# Reshaping a Nanobody Interface on the Phosphatase SixA

An arginine on a target helix is the most distinctive residue of this site: a long, positively charged side chain that can pair with an acid and also lie against an aromatic ring. The target is SixA, a phosphohistidine phosphatase from Chlorobiaceae, shown here as a sequence that may be only one domain. The binder is a nanobody, a single antibody domain with three variable loops (CDR1 to CDR3). Both chains are numbered sequentially as shown. All structures here are computed models, and whether each change helps, harms or preserves binding is likewise a computed judgment, not a measurement.

Target sequence: MKTLYLVRHAKAGWKDPAQSDFDRSLTKQGRRQAEEMSERLRKKGITPERLISSPAHRALETAEIFADTLGIERREIVQKIEIYEGGIDALAVIVRSLADEDNTVMLFGHNPMISHFVQWLTAKPAEAMNTCGIAKIELDCDHWRDTAEGSGKLVWYKFPERE

Starting nanobody: QVQLQESGGGLVQAGGSLRLSCAASGNTSSISYMGWYRQAPGKEREFVAGIADEFTAYADSVKGRFTISRDNAKNTVYLQMNSLKPEDTAVYYCAAELRRSYEDYWGQGTQVTVSS

Predicted complex (target, then binder):
């Protein structure tokens, strides 16, 4: 059994029209979203063995807040630029390449691709994920390389409910 | 632990083609992923294409023009680049990732220059 948590980064903003999209950072509300959602995971005793993140500032900042709350060192977060620059195929390639010693992995990415990836994994229509939304997917396989379209089951989807 | 050697770069006219190769040696049985990345002067390194087993992925800017493939017997990954544009000019790097450690290994890069 492999478990994949797919997280859309928390709410981000534009401080300067000239700021690159890569450099966009979390708003104060976005930080509160990440703190709230990671605390809900901590209370349920969920501790992923590996955090994988897009290096775009908003995704990495979300992953760092989760790491802090869950007792994971920030330097252990694995960054993969293809999450930012690739399509759902890049997410599939990443998941298929994961270490089999890690049975529980959390991946931080962006819409629309992360939402499309939930749909690809489950072979079911899915609504767009909310900022800092978390989809828990179980893969009934012993090896990440067995991940394919429709190989996952959506166990639950949770998201911040307040503004 | 893993060594990567790129080849196949060079100068080509816009609309032309090149085929890059990346040969892996050393502890190659541990490799879970191989990919191509590129870096133009003054820019950040960006993703081009990746392969894990039979699954391939491409950056949007190259999709439909570039094809990644692997020869497992030779531990070699190829990048077929067609319909080349001046904006494809960059140093192209091969990378490999080991399954157990997520450790990245990088080649030294090969220059691709596309003239208009």
């Amino acid at each position: 059994m492999k478990t994949l948590y797919l997280v859309r980064h928390a709410k981000a903003g534009w401080k300067d029209p000239a700021q690159s999209d890569f450099d966009r950072s979390l708003t104060k509300q976005g930080r509160r979203q990440a703190e709230e959602m990671s605390e809900r995971l901590r209370k349920k005793g969920i501790t992923p063995e590996r955090l994988i993140s897009s290096p775009a500032h908003r995704a990495l900042e979300t992953a760092e807040i989760f790491a802090d709350t869950l007792g994971i060192e920030r330097r252990e977060i694995v960054q993969k630029i293809e999450i930012y620059e690739g399509g759902i195929d890049a997410l599939a390639v990443i998941v298929r390449s994961l270490a089999d010693e890690d049975n529980t992995v959390m991946l931080f990415g962006h819409n629309p691709m992360i939402s499309h990836f939930v749909q690809w994994l489950t072979a079911k229509p899915a609504e767009a994920m909310n900022t800092c939304g978390i989809a828990k997917i179980e893969l009934d396989c012993d090896h990440w390389r067995d991940t394919a379209e429709g190989s996952g089951k959506l166990v639950w989807y949770k998201f911040p409910e307040r503004e | 632990q893993v060594q990567l050697q790129e080849s196949g770069g060079g100068l080509v006219q816009a609309g032309g083609s090149l085929r890059l190769s990346c040969a892996a040696s050393g502890n190659t049985s541990s490799i879970s992923y191989m990919g191509w990345y590129r870096q133009a002067p003054g820019k950040e390194r960006e993703f081009v294409a990746g392969i894990a087993d039979e699954f391939t992925a491409y950056a949007d800017s190259v999709k439909g023009r570039f094809t990644i493939s692997r020869d497992n017997a030779k531990n070699t990954v190829y990048l077929q680049m067609n319909s080349l544009k001046p904006e494809d000019t960059a140093v192209y790097y091969c990378a490999a990732e080991l399954r157990r450690s997520y450790e990245d290994y990088w080649g030294q890069g090969t220059q691709v220059t596309v003239s208009s």

That arginine is the target's R96. In the starting model, the binder's D53 forms a salt bridge with it, while the binder's F55 packs against it and against the target's A92 and W120. Close by, the binder's A57 sits on D89, A90 and V93 of the target. From CDR3, the binder's Y102 reaches a second patch, formed by the target's R50, V78, L98, A99 and D102. Charge pairs surround these contacts: binder K63 with target D89, binder E97 with target K80, and binder R100 with target E101.

Each mutant below is compared with the incumbent, the best design so far. The starting nanobody is the first incumbent.

## 1. Positions 33 and 102

The first mutant combines Y to W at position 33 (CDR1) with Y to F at position 102 (CDR3). Y33 packs on the target's V93. Y102 packs on R50, V78, L98 and A99, and its side chain hydrogen-bonds to D102 and to the backbone of A99.

Predicted affinity class for the pair: badly compromised. The incumbent stays. The model settles on no reliable placement for the mutant, so its new contacts are unknown. Phenylalanine lacks tyrosine's hydroxyl, a plausible source of loss, but the larger ring at 33 could also contribute.

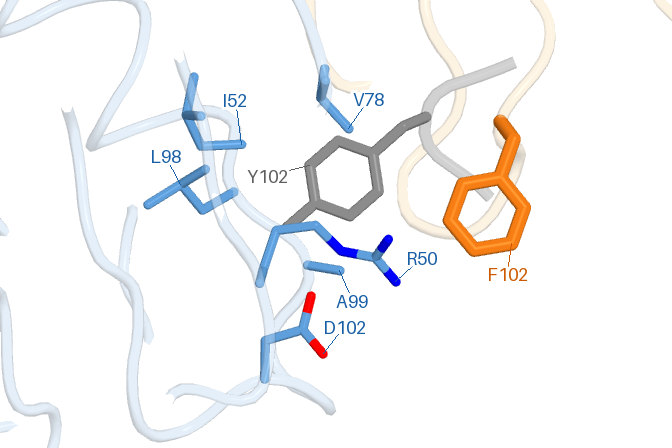
Y to F at position 102, laid onto the earlier design's pose, with the old side chain gray, the new one orange and target residues R50, I52, V78, L98, A99 and D102 blue. Each close-up shows one of several predicted models, with close polar atoms joined by dashes; the text counts only contacts that most of the models share.

## 2. Positions 57 and 100

This mutant carries A to L at position 57 (CDR2) and R to K at position 100 (CDR3). A57 packs on the target's D89, A90 and V93; R100 forms a salt bridge with E101.

Per the model, binding moves sharply downward relative to the incumbent, which is kept. Again no dependable pose emerges. Lysine preserves the positive charge, so the bulk of leucine is the likelier problem, though the pair cannot prove it.

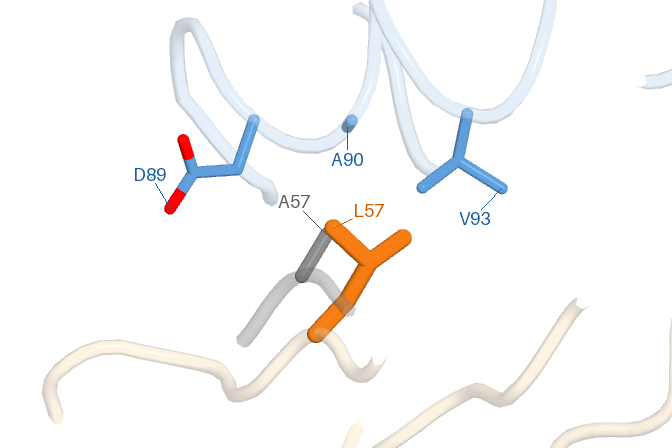
A to L at position 57, beside target residues D89, A90 and V93.

## 3. Position 57, an aromatic ring

Here the only replacement is A to Y at position 57, where the incumbent's alanine lies against the target's D89, A90 and V93.

Note: this replacement is expected to weaken the complex with the target severely. The incumbent remains in place. The mutant's pose is too uncertain to list contacts, but with a single replacement the loss belongs to position 57. Tyrosine is probably too large for the space alanine occupies.

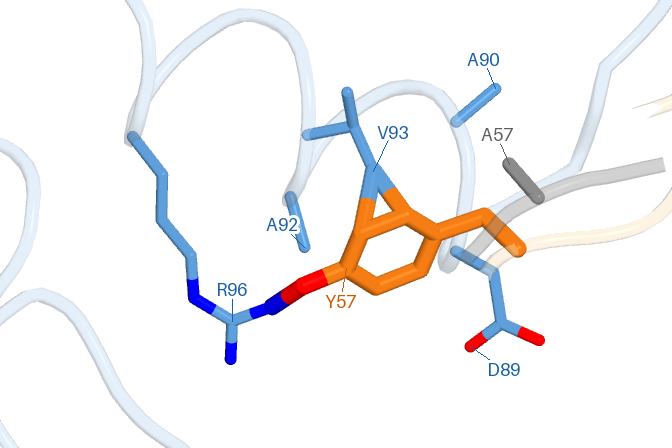
A to Y at position 57, with target residues D89, A90, A92, V93 and R96.

## 4. Positions 55, 56 and 102

Three replacements come together: F to Y at position 55, T to S at position 56, and Y to N at position 102. F55 packs on the target's A92, R96 and W120; T56 makes only marginal contact with D89 and V93; Y102 has the packing and hydrogen bonds described above.

The predicted affinity class is again strongly compromised, and the incumbent is unchanged. No trustworthy pose is available. Asparagine is polar but has no aromatic ring to cover the patch around R50 and V78, which may explain much of the loss; the other two replacements cannot be excluded.

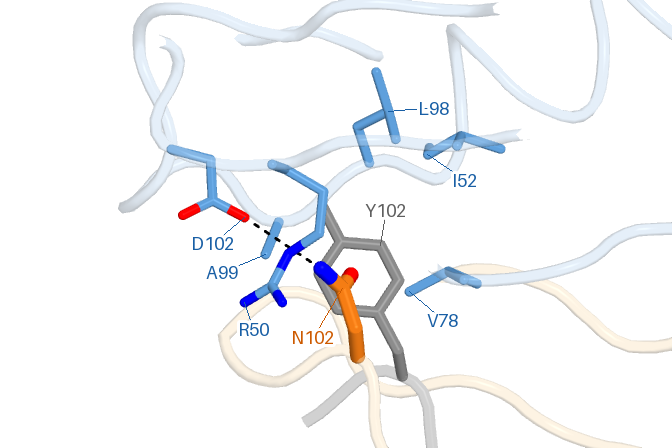
Y to N at position 102, with target residues R50, I52, V78, L98, A99 and D102.

## 5. Positions 33 and 55

This mutant pairs Y to F at position 33 with F to M at position 55. The old residues touch V93 and the A92, R96 and W120 group, respectively.

Per the model, binding moves neither up nor down to any clear degree, so the incumbent is retained. F33 still packs on V93. M55 keeps all three earlier contacts and adds V93. Elsewhere, the backbone of binder Y58 gains a hydrogen bond to D89, while binder F47 loses its packing on E85. The likely reason for the near-tie is that both new side chains remain large and hydrophobic.

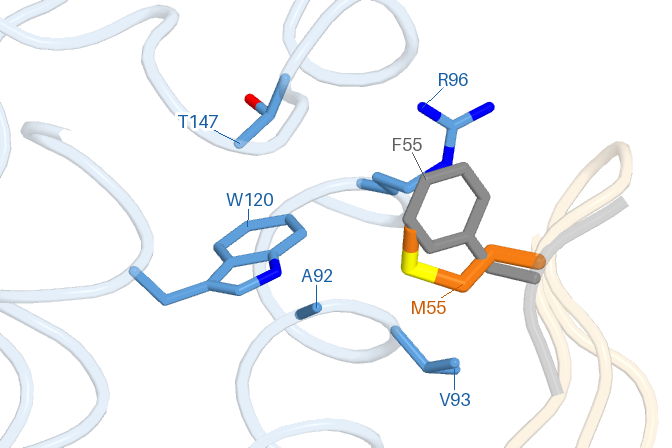
F to M at position 55, with target residues A92, V93, R96, W120 and T147.

## 6. Position 57, a modest enlargement

The replacement is A to V at position 57, again where alanine meets the target's D89, A90 and V93.

Note: the change is expected to weaken the complex with the target by a large margin. The incumbent stands. The model offers no firm pose. Valine is only slightly larger than alanine and just as nonpolar, so the inference is that space here is very tight.

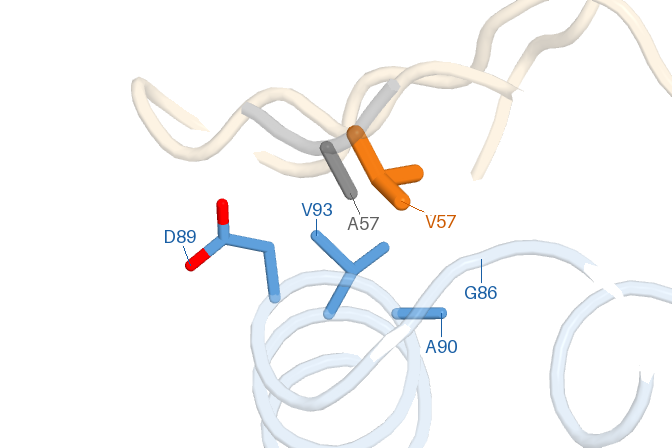
A to V at position 57, with target residues G86, D89, A90 and V93.

## 7. Positions 53, 100 and 102

The replacements are D to E at position 53, R to L at position 100, and Y to I at position 102. D53 and R100 form salt bridges with the target's R96 and E101, and Y102 fills its CDR3 patch.

Predicted affinity class for the trio: heavily compromised. The incumbent carries on, and the mutant has no reliable pose. Leucine cannot pair with E101, and isoleucine has neither ring nor hydroxyl. Either deficit could matter, and the mutant does not separate them.

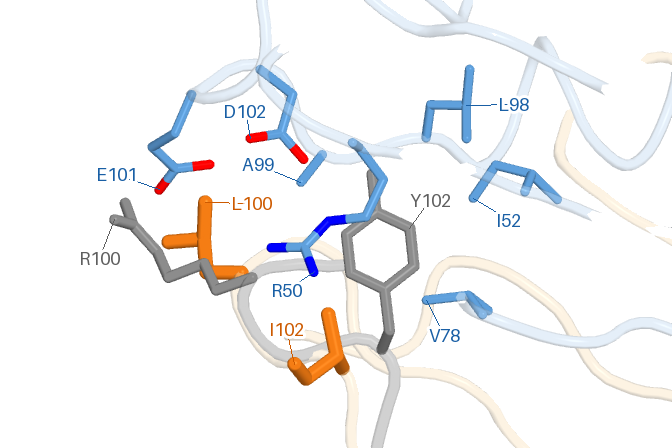
Y to I at position 102 and R to L at position 100, laid onto the earlier design's pose, with target residues R50, I52, V78, L98, A99, E101 and D102.

## 8. Positions 53 and 102

D to E at position 53 returns, now with Y to R at position 102. The old residues are the acid paired with the target's R96 and the tyrosine bonded to A99 and D102.

Per the model, binding moves downward, clearly though less drastically than in the previous mutant. The incumbent is kept. No settled pose shows the new contacts. An arginine at 102 would bring positive charge toward the target's R50, a possible source of repulsion; the effect of the longer acid at 53 remains unresolved.

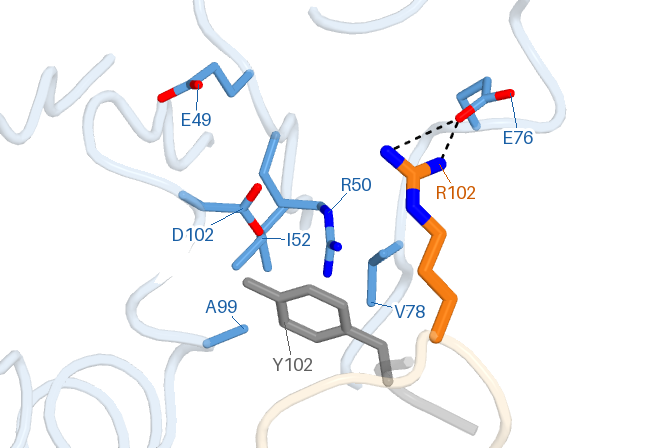
Y to R at position 102, with target residues E49, R50, I52, E76, V78, A99 and D102.

## 9. Positions 32, 50 and 102

This mutant has S to K at position 32, G to N at position 50, and Y to D at position 102. S32 packs on the target's S97 and its side chain hydrogen-bonds to that residue's backbone. G50 only grazes V93. Y102 makes its usual contacts.

Note: the trio is expected to weaken the complex with the target greatly, leaving the incumbent in place. The pose is unreliable. Aspartate at 102 would lose the aromatic packing and put a negative charge near the target's D102, which probably hurts, but the blame cannot be divided.

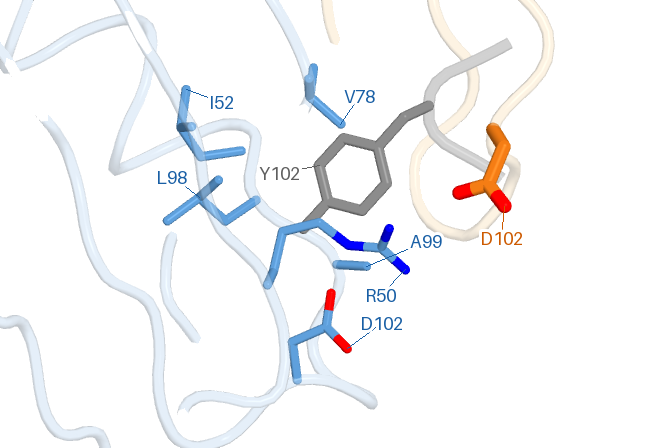
Y to D at position 102, laid onto the earlier design's pose, with target residues R50, I52, V78, L98, A99 and D102.

## 10. Position 33 alone

The replacement is Y to S at position 33, removing the ring that packs on the target's V93.

Predicted affinity class: essentially unaltered. The incumbent is retained. S33 no longer packs on V93 and comes only marginally near S97. The ring's contact therefore seems to contribute little to the predicted binding.

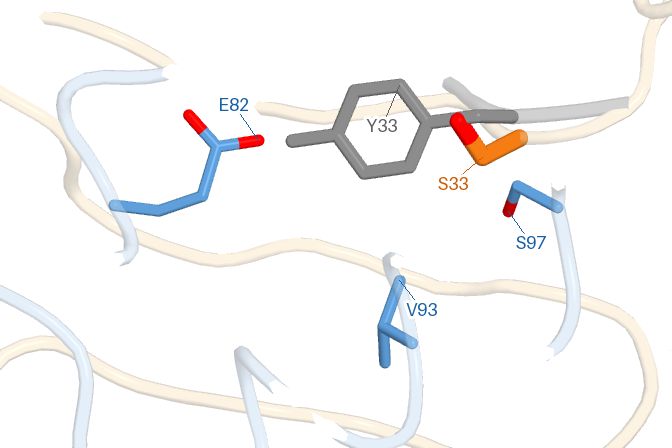
Y to S at position 33, with target residues E82, V93 and S97.

## 11. Positions 32 and 52

Now S to Y at position 32 is joined by A to L at position 52 (CDR2). S32 touches S97 as before, while A52 only skims V93, R96 and S97.

Per the model, binding moves strongly upward, and this mutant becomes the incumbent. Y32 packs on S97 but loses the hydrogen bond; L52 packs fully on V93, R96 and S97. Binder Y37 also gains packing on E82. Against this, F47 loses E85, D53 loses its salt bridge with R96, and F55 loses W120. Greater hydrophobic coverage from L52 is a likely contributor, though the two replacements are not separated.

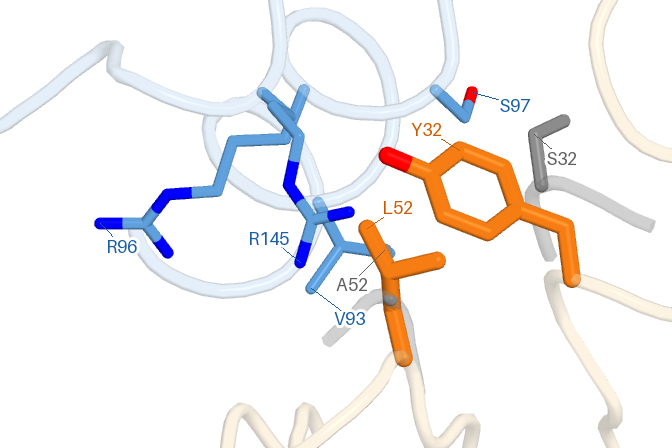
A to L at position 52 and S to Y at position 32, with target residues V93, R96, S97 and R145.

## 12. Positions 32, 52 and 99

Three replacements act on the new incumbent: Y to N at position 32, L to F at position 52, and R to K at position 99 (CDR3). Y32 packs on S97, L52 on V93, R96 and S97, and R99 lies near the like-charged R145 of the target.

Note: the trio is expected to strengthen the complex with the target substantially. All three are carried forward. N32's side chain hydrogen-bonds to the backbone of S97; F52 packs on R96, S97 and R145; K99 has no steady target contact. Binder E54 gains a salt bridge with R145, R45 packs on I81, and A57 packs on V93. Y37 loses its packing on E82, and F47 its backbone hydrogen bond to E85. An aromatic ring beside two arginines is a plausible benefit, but credit must be shared.

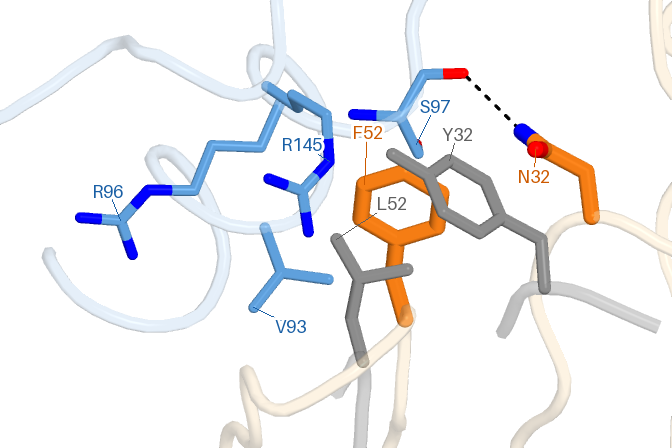
L to F at position 52 and Y to N at position 32, with target residues V93, R96, S97 and R145.

## 13. Position 104

The replacement is D to T at position 104, in CDR3. The old aspartate has no steady contact with the target.

Predicted affinity class: improved, plainly but not dramatically. T104 joins the incumbent. It makes no steady target contact either, so the contacts do not explain the gain.

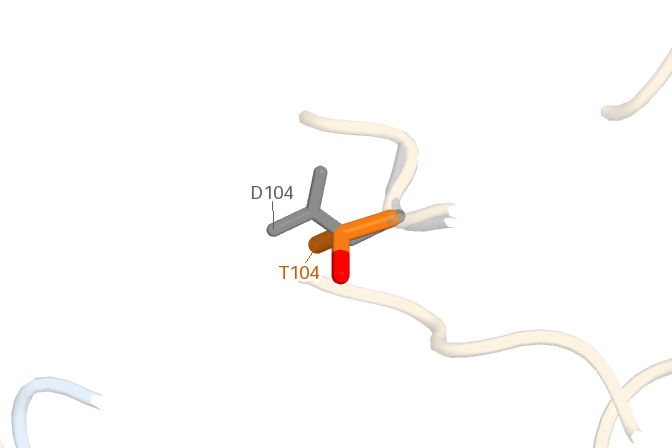
D to T at position 104, with no target residue close enough to be drawn.

## 14. Position 55, an acid

The replacement is F to E at position 55. In the current incumbent, F55 packs on the target's R96.

Per the model, binding moves far downward, and the incumbent is unchanged. E55 still packs on R96 and adds a salt bridge with it, but binder E54 loses its salt bridge with R145. One charge pair is gained and another lost, while the aromatic ring disappears, which may account for the net harm.

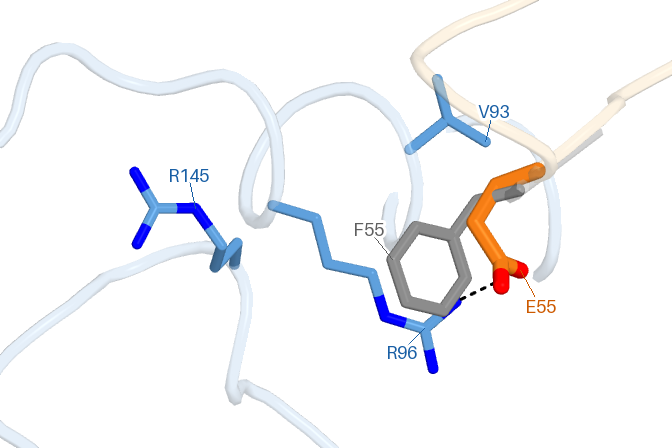
F to E at position 55, with target residues V93, R96 and R145.

## 15. Position 52, tested alone

The replacement is F to A at position 52, where the ring packs on the target's R96, S97 and R145.

Note: this is expected to weaken the complex with the target, a plain loss. The incumbent keeps F52. A52 only brushes V93 and S97. The probable reason is lost side-chain packing.

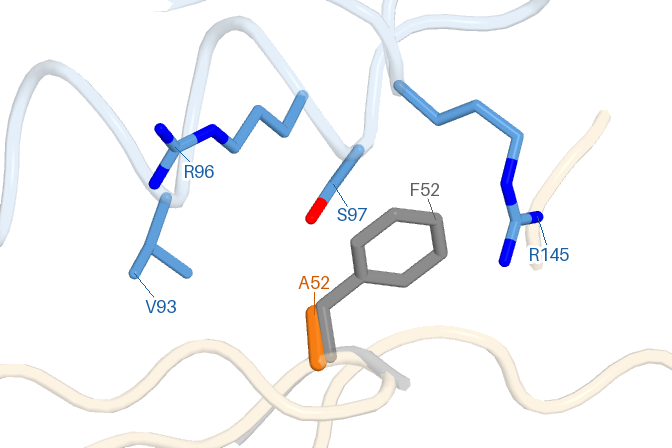
F to A at position 52, with target residues V93, R96, S97 and R145.

## 16. Position 102, a positive charge

Y to R at position 102 is now tested alone. The incumbent's tyrosine still packs on R50, V78, L98 and A99, with side-chain hydrogen bonds to D102 and the backbone of A99.

Predicted affinity class: severely compromised. The incumbent stays. R102 packs on E76 and V78 and forms a salt bridge with E76, but lies near the like-charged R50. The new pairing apparently does not repay the lost tyrosine contacts.

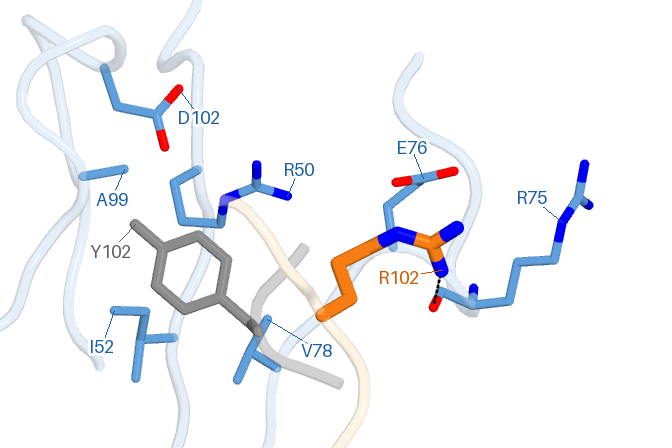
Y to R at position 102, with target residues R50, I52, R75, E76, V78, A99 and D102.

## 17. Position 102, without the hydroxyl

The replacement is Y to F at position 102, keeping the ring but removing the group that allows tyrosine's hydrogen bonds.

Per the model, binding moves downward, a plain loss, and the incumbent is kept. F102 still packs on R50, V78 and L98, but both hydrogen bonds and the packing on A99 are gone. The hydroxyl therefore seems to matter beyond the ring itself.

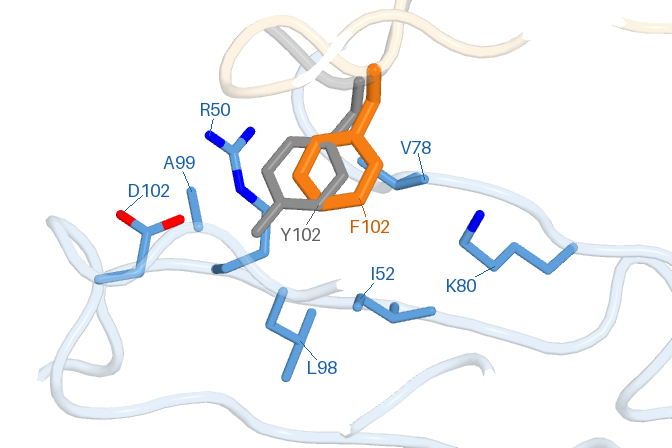
Y to F at position 102, with target residues R50, I52, V78, K80, L98, A99 and D102.

## The final design

The overall best is the mutant that added T104. It differs from the starting nanobody by N32, F52, K99 and T104, and its predicted binding is far stronger.

Final nanobody: QVQLQESGGGLVQAGGSLRLSCAASGNTSSINYMGWYRQAPGKEREFVAGIFDEFTAYADSVKGRFTISRDNAKNTVYLQMNSLKPEDTAVYYCAAELKRSYETYWGQGTQVTVSS

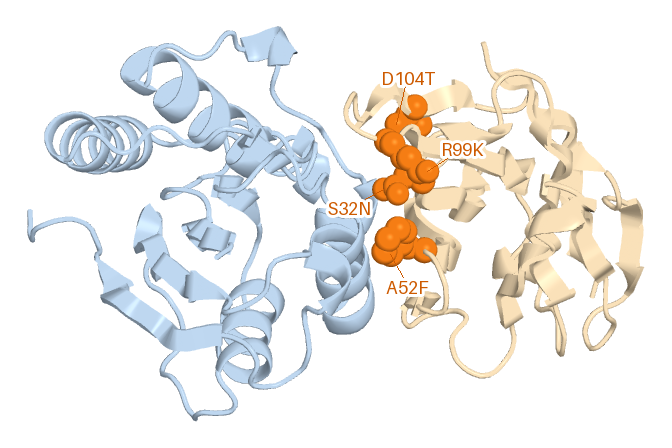
The whole final complex, with the target pale blue, the binder pale orange, and the side chains that differ from the start shown as orange spheres.

## What this target wants from a binder

The predictions favor tyrosine at binder position 102, where its ring covers the target's R50, V78, L98 and A99 and its hydroxyl supports hydrogen bonds to A99 and D102. Phenylalanine and arginine each lose when tested alone; asparagine, isoleucine and aspartate lose only in company, so their individual costs are less certain.

Position 57 favors alanine. Valine and tyrosine alone are both heavily penalized, and leucine fails alongside another replacement. Bulk is best avoided here.

Position 52 favors a large hydrophobic side chain, with phenylalanine clearly preferred to alanine in the final background. Whether phenylalanine surpasses leucine is untested in isolation. At position 32, asparagine suits the S97 backbone in the model, but its benefit is never isolated; nor is that of lysine at 99.

Position 55 favors a hydrophobic side chain over an acid, even though R96 is nearby. Methionine appears tolerable, on the evidence of a paired mutant. Acids seem better placed at 53 and 54, which both form salt bridges with the target's R145 in the final model, though neither position is tested alone.

Position 33 is permissive toward serine and, in a pair, phenylalanine; tryptophan remains unresolved. Threonine at 104 is favored for reasons the contacts do not reveal. The broad lesson is to match the arginines with both aromatic packing and well-placed acids, keep position 57 small, and not trade Y102's combined contacts for a single new charge pair.